Tuning a minibinder against a DUF4406 domain-containing protein from Lachnospiraceae

The starting design is a helical minibinder of 74 residues: GLSRRERRRLIFRRLEEQARKYGLSTAGLDQIDPAETESMSDEEFVRMVFKDVFDGELQYLISREEFVRIVLGQ

Its target is a Lachnospiraceae DUF4406 domain-containing protein: MTNTTDRKYRPLVYICSPYSGDTEANIKKARDFCRFALDQGQIPLAPHLMFPQFMTDADPAERELAIFMDIVLMGKCSEVWVLNERISEGMEIEIAKAKQRRQKVRYFNGSYEEVEQA

Folding the sequences together gives this model.
């Protein structure tokens, strides 16, 4: 009988990276960072690659709701992985919540080297 | 009765059980610095975990009072 459960466990990690501003560049960066996390044996979760397809930051109530939903999903993750030394307001909120929750927060520069928090 | 250390270990085990029951990560529990919580009473510790570690999660599923009662064994 073939064992269909040979796959190694992959922790779920929250991808914290910018979205607003140069949106096209930030989407590409988020995708590349997700690929890095995948190559490191993780399951990357990046809701800012999904929610903007049907929600808008132009409405402050939707922006607040999206941040809330991100924080709920982040609570399901084992770690929070942060890209970019320039930290946006949305990222600051997520990082602060993760630290409040005692979640491990790891910082990676643009070459995906782990660094001390910025 | 149990020593303070034994009670705290039992409480920690029950917190892990509650996290798993509700599909929450236990990673935050494992990262709590013992020095941070050493001076807290058991009730203060459980309330801190509900408020901070499980913030935005459990409030839809169980009341704070019921959570504290279960974890403290009251």

All structures and binding effects here are computed, and nothing has been measured.

The binder sits across two target helices and their adjoining loops, a surface rich in positive charge. Its Glu36 and Asp52 form salt bridges with target Arg102, Asp55 with target Lys97, and Glu57 with target Lys76 and Arg101. Binder Ala27 rests on target Ser78, and binder Tyr60 on target Phe68. All mutations below are in the binder.

1. Glu16Arg/Gly28Ala. Glu16, in the first helix, has no lasting target contact, while Gly28, in the second, grazes target Arg101, Arg102 and Gln103. Predicted binding is weaker than for the starting design, and the mutant has no reliable pose. Adding positive charge may be unhelpful against this basic site, but the two effects cannot be separated.

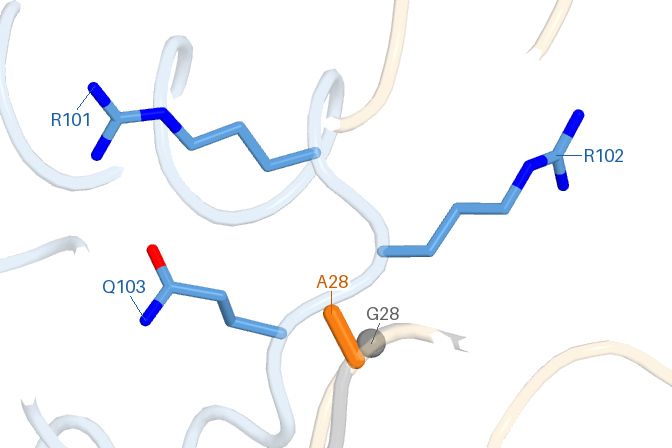
Gly28Ala beside target Arg101, Arg102 and Gln103, with the old residue gray, the new one orange and the target blue. Each close-up shows one of several predicted models, with close polar atoms joined by dashes; a bond that most other predictions lack is treated as absent in the text.

2. Ala27Gly/Glu36Asn/Glu57Asp. Ala27 touches target Ser78, Glu36 pairs with target Arg102, and Glu57 with target Lys76 and Arg101. The combination is predicted to impair binding, and its placement is uncertain. Removing a methyl group, neutralizing one acid and shortening another could each cost a contact.

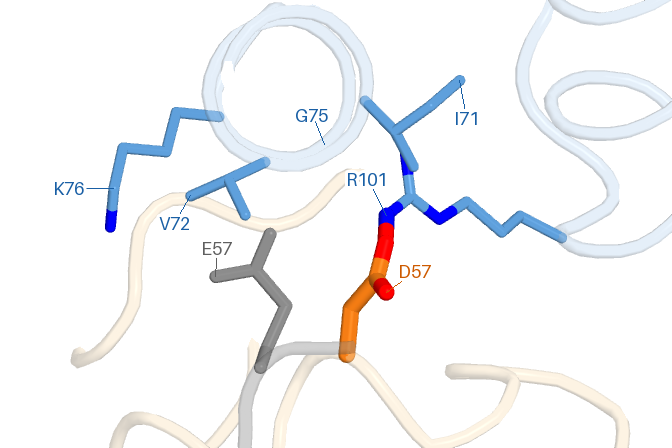
Glu57Asp with target Val72, Lys76 and Arg101.

3. Leu24His/Lys51Asp. Leu24, in a loop, brushes target Lys76, and Lys51, in the fourth helix, brushes target Gln100. Predicted affinity increases greatly, making this the running best. His24 lies against target Gly75, while Asp51 still only skims Gln100. Binder Gly23 gains a backbone hydrogen bond to target Lys76, and binder Ser25 packs on that lysine and bonds backbone to backbone with Gly75. A better-seated loop and a more negative binder are both plausible explanations.

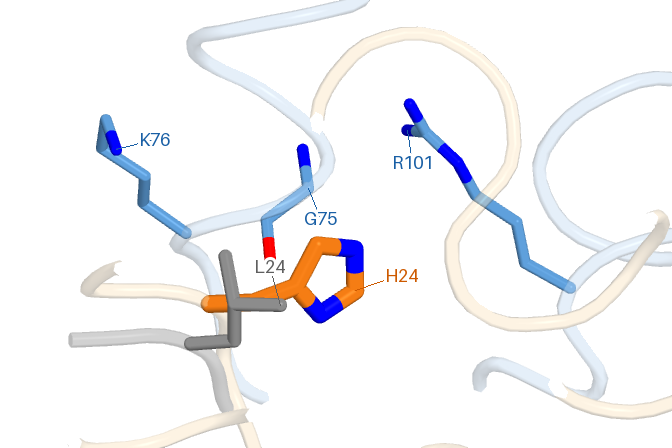
Leu24His with target Gly75, Lys76 and Arg101.

4. Gly28Ala/Tyr60Met. Gly28 lightly touches target Arg101 through Gln103, and Tyr60, in the fifth helix, leans on target Phe68. Predicted binding is much weaker than for the running best. Both mutations alter nonpolar bulk at the interface, but without a dependable pose the cause stays open.

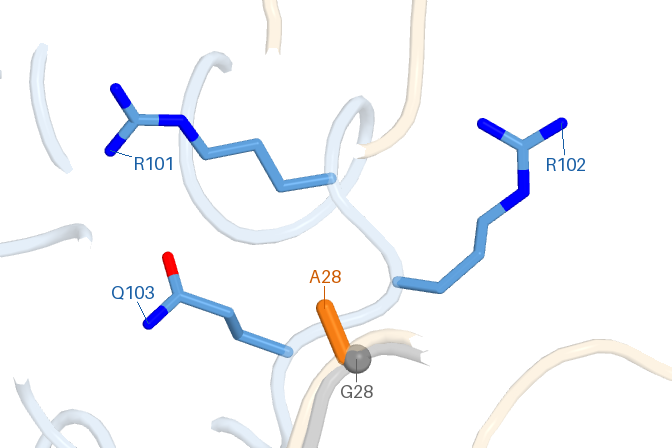
Gly28Ala laid onto the earlier design's pose, near target Arg101, Arg102 and Gln103.

5. Glu16Arg/His24Arg/Phe54Leu. His24 contacts target Gly75, whereas Glu16 and the loop residue Phe54 have no consistent target partner. Predicted affinity decreases sharply, and no convincing pose emerges. The extra positive charge or the loss of an aromatic ring within the binder could be responsible.

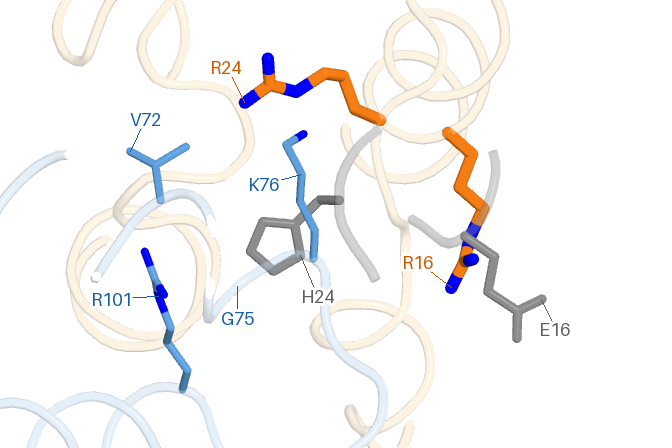
His24Arg and Glu16Arg, with target Val72, Gly75, Lys76 and Arg101.

6. His24Arg/Phe50Tyr/Tyr60Met. His24 sits on target Gly75 and Tyr60 on target Phe68, while Phe50, in the fourth helix, makes no regular target contact. This set is predicted to improve binding and becomes the running best. Arg24 and Met60 keep those partners, although Arg24 is close to the like-charged target Arg101, and Tyr50 stays off the interface. Binder Asp52 gains a backbone hydrogen bond to target Gln100. Binder Asp55 packs on target Lys97 and trades its backbone bond to Arg101 for a salt bridge, while binder Glu57 loses its bridge to target Lys76. The rearranged polar network may explain the gain, which cannot be credited to any one mutation.

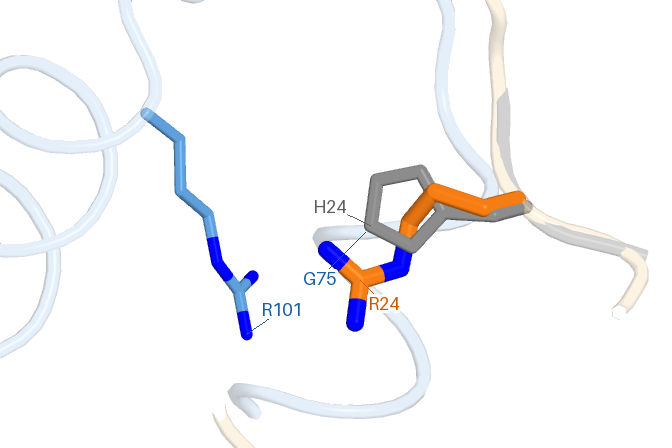
His24Arg with target Gly75 and Arg101.

7. Gly23Glu/Arg24Asn. Gly23 makes a backbone hydrogen bond to target Lys76, and Arg24 lies on target Gly75, near Arg101. The pair is predicted to impair binding severely, leaving no trustworthy pose. The charge change looks attractive, but the loop may need a backbone shape that glycine adopts more easily.

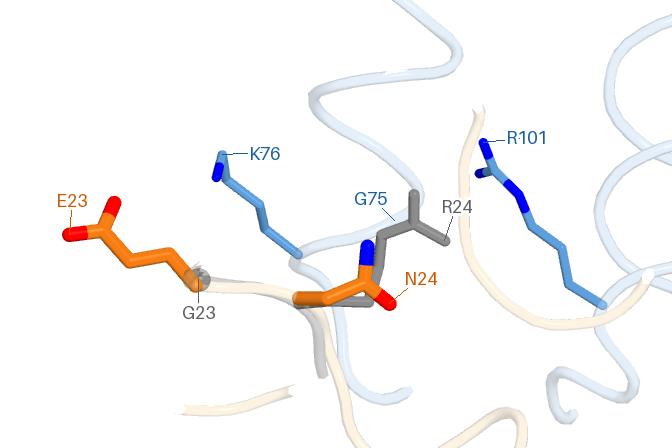
Arg24Asn and Gly23Glu laid onto the earlier design's pose, with target Gly75, Lys76 and Arg101.

8. Arg24Pro/Val53Leu/Glu57Phe. These positions rest on target Gly75, Arg101 and Val72, respectively. Predicted binding is far weaker, and the mutant cannot be placed with confidence. Proline may distort the loop, the larger hydrophobic side chains may crowd the interface, and an acid is lost near basic residues.

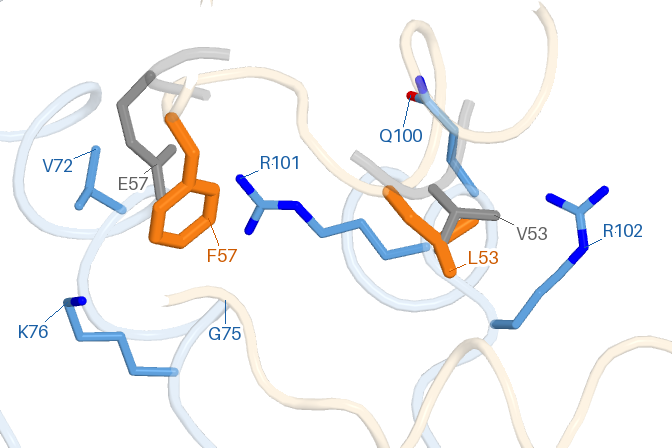
Glu57Phe and Val53Leu with target Val72, Lys76, Gln100 and Arg101.

9. Gly28Ala. Gly28 makes only glancing contact with target Arg101 and Arg102. Predicted affinity increases, and this mutant is the new running best. Ala28 packs against target Gln103, binder Ser25 against target Cys77 and binder Gln31 against target Lys104, while binder Arg24 leaves target Gly75. The methyl group probably fills a small gap and may steady the helix. Its showing in mutants 1 and 4 may reflect the accompanying mutations or the different background.

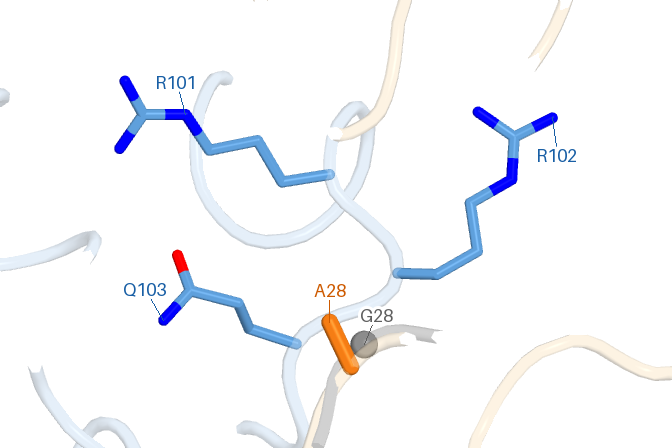
Gly28Ala with target Arg101, Arg102 and Gln103.

10. Phe12Ala/Glu16Arg/Lys21Leu. All three lie in the first helix, without sustained target contact. Predicted affinity decreases steeply, and the pose becomes unreliable. Direct contacts do not explain this, though the mutations may disturb the binder's own fold.

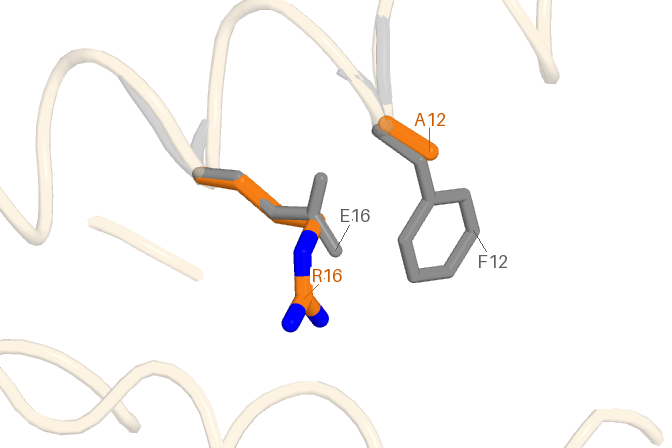
Phe12Ala and Glu16Arg laid onto the earlier design's pose, with no target residue close enough to draw.

11. Arg24Tyr/Asp51Leu/Asp55Asn. Arg24 is near target Arg101, and Asp51 skims target Gln100. Asp55 forms salt bridges with target Lys97 and Arg101 and a hydrogen bond with Gln100. Together the mutations are predicted to impair binding greatly, with no clear docking arrangement. Neutral asparagine cannot form those salt bridges, making it a likely contributor, though it is not tested alone.

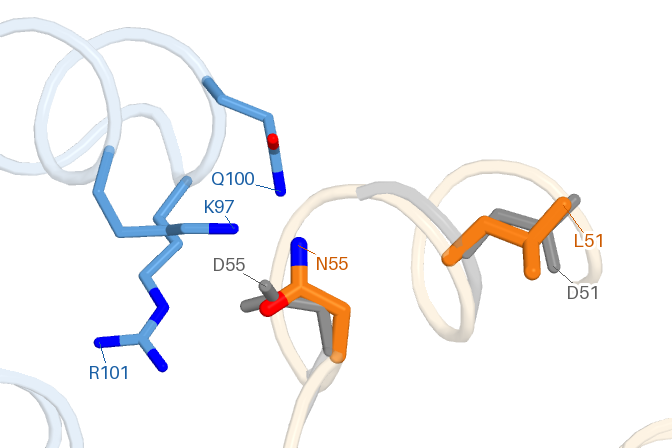
Asp55Asn and Asp51Leu laid onto the earlier design's pose, with target Lys97, Gln100 and Arg101.

12. Glu16Arg/Met48Leu. Glu16 has no stable target partner, and Met48, in the fourth helix, just reaches target Arg102. Predicted binding is much weaker, with no credible pose. Either the charge reversal or altered packing near Arg102 might be the cause.

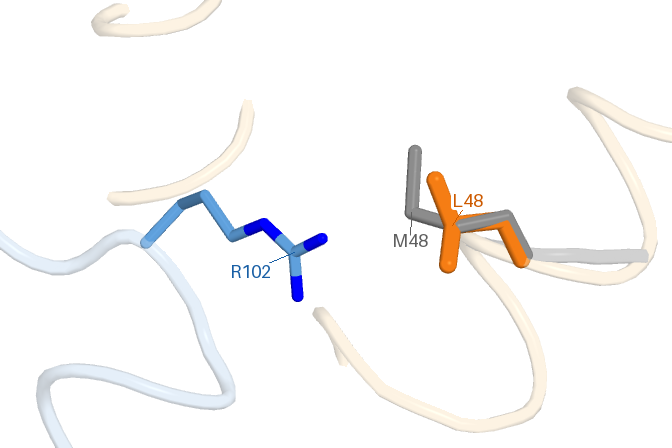
Met48Leu laid onto the earlier design's pose, beside target Arg102.

13. Met48Leu/Phe54Leu. Met48 brushes target Arg102, and Phe54 has no persistent target contact. Predicted affinity decreases heavily, and placement is again uncertain. Both swaps keep a hydrophobic side chain, so shape may matter here.

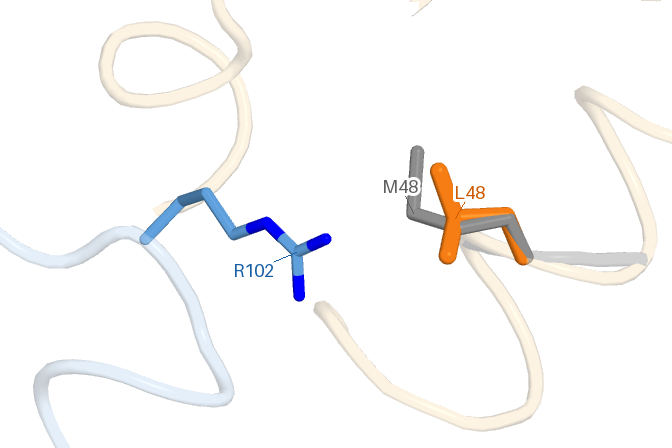
Met48Leu next to target Arg102, laid onto the earlier design's pose.

14. Met48Leu. This time only the methionine grazing target Arg102 changes. That alone is predicted to impair binding severely and leaves no reliable pose, so it could account for mutants 12 and 13. Branched leucine may fit poorly where flexible methionine supports the helix carrying binder Asp52.

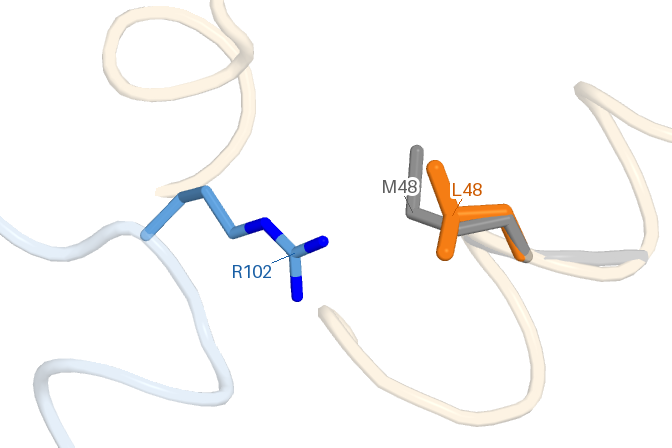
The single Met48Leu mutation laid onto the earlier design's pose, with target Arg102.

15. Met60Trp. Met60 rests against target Phe68. Predicted binding is far weaker. Trp60 holds no steady target contact, and binder Ser25 loses its packing on target Lys76 and Cys77 and its backbone bond to Gly75. A salt bridge from binder Glu57 to target Arg101 returns. Tyrosine and methionine can both reach Phe68, so the larger tryptophan may fit badly and shift the binder.

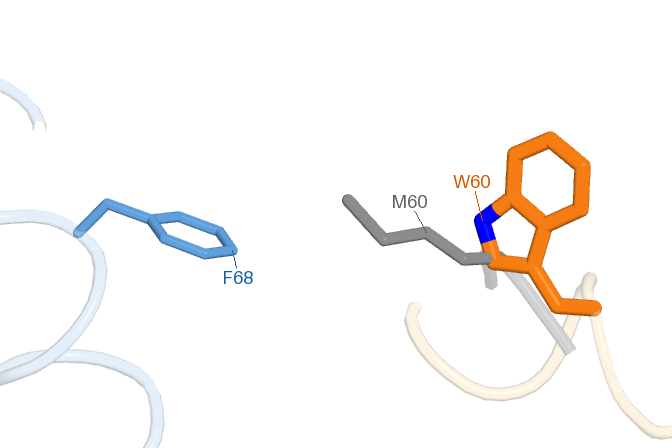
Met60Trp with target Phe68.

16. Lys21Leu. Lys21, in the first helix, has no lasting contact with the target. Predicted affinity decreases substantially. Leu21 has none either, and binder Arg24 even gains packing and a hydrogen bond with the backbone of target Gly75. The contacts do not explain the loss.

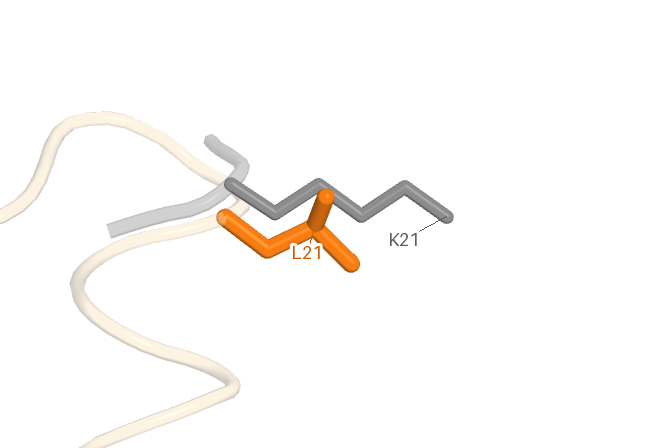
Lys21Leu, with no target residue close enough to draw.

17. Glu16Arg/Phe45Leu. Neither Glu16 nor Phe45, in the fourth helix, regularly touches the target. The pair is predicted to impair binding greatly. Both new residues stay off the interface, and binder Gln59 gains contact with target Val72. However, binder Ser25 loses its hydrogen bonds to the backbone of target Gly75 and Cys77, along with its packing on Cys77. This suggests an indirect shift that loosens the loop.

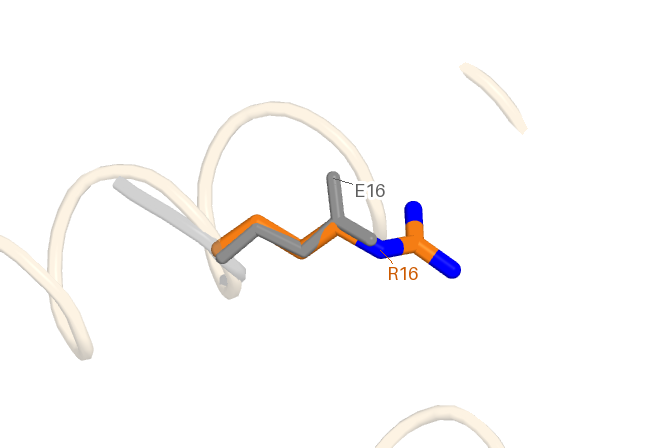
Glu16Arg, with no target residue near enough to show.

18. Arg24Tyr/Ala27Ile/Glu36Gln. Arg24 lies near target Arg101, Ala27 touches target Ser78, and Glu36 pairs with target Arg102. Predicted binding is much weaker, and no dependable pose is found. Glutamine gives up the salt bridge and isoleucine may crowd Ser78, but neither effect is isolated.

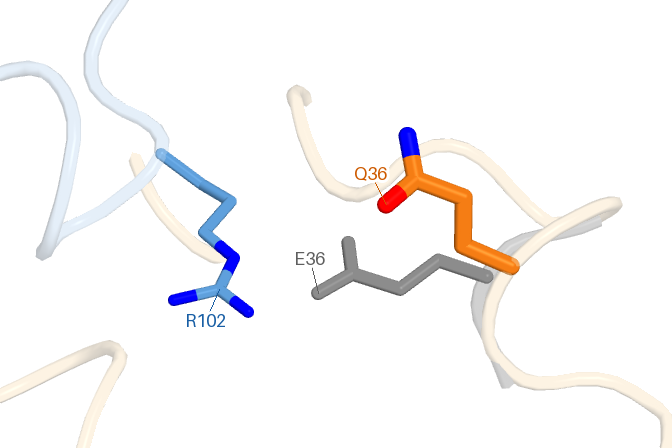
Glu36Gln laid onto the earlier design's pose, with target Arg102.

The overall best is mutant 9, which carries Leu24Arg/Gly28Ala/Phe50Tyr/Lys51Asp/Tyr60Met relative to the start. Its modelled interface is confident, and its predicted binding is far stronger than the starting design's.

Its sequence is: GLSRRERRRLIFRRLEEQARKYGRSTAALDQIDPAETESMSDEEFVRMVYDDVFDGELQMLISREEFVRIVLGQ

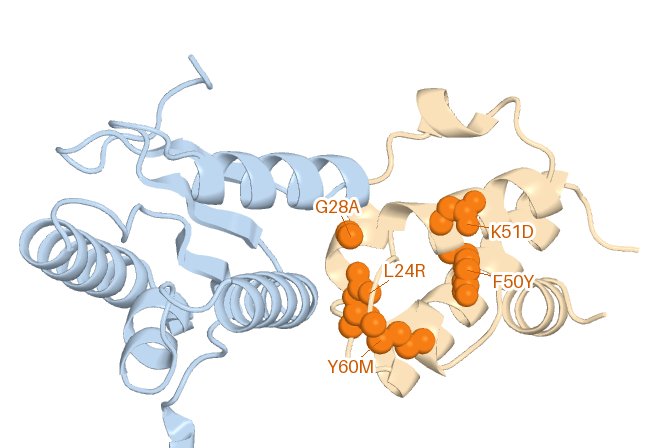
The final complex, with the target pale blue, the binder pale orange and side chains that differ from the start as orange spheres.

The predictions favor acids facing this target's basic cluster: binder Glu36 and Asp52 for target Arg102, and binder Asp55 for target Lys97 and Arg101. They also favor a loop with Gly23 and Ser25 hydrogen bonding to the target's Gly75 to Cys77 stretch, with histidine or arginine tolerated at binder position 24. Packing comes from small alanines at binder positions 27 and 28, against target Ser78 and Gln103, and from binder Ile32, Val53 and Met60, against target Arg102, Arg101 and Phe68.

The clearest things to avoid are Met48Leu, Lys21Leu and Met60Trp, each predicted to weaken binding greatly on its own. Neutralizing the interface acids, introducing Arg16, and shrinking Phe12, Phe45 or Phe54 also look unfavorable, although these appear only in combinations. Even residues that hardly touch the target can matter greatly to predicted binding.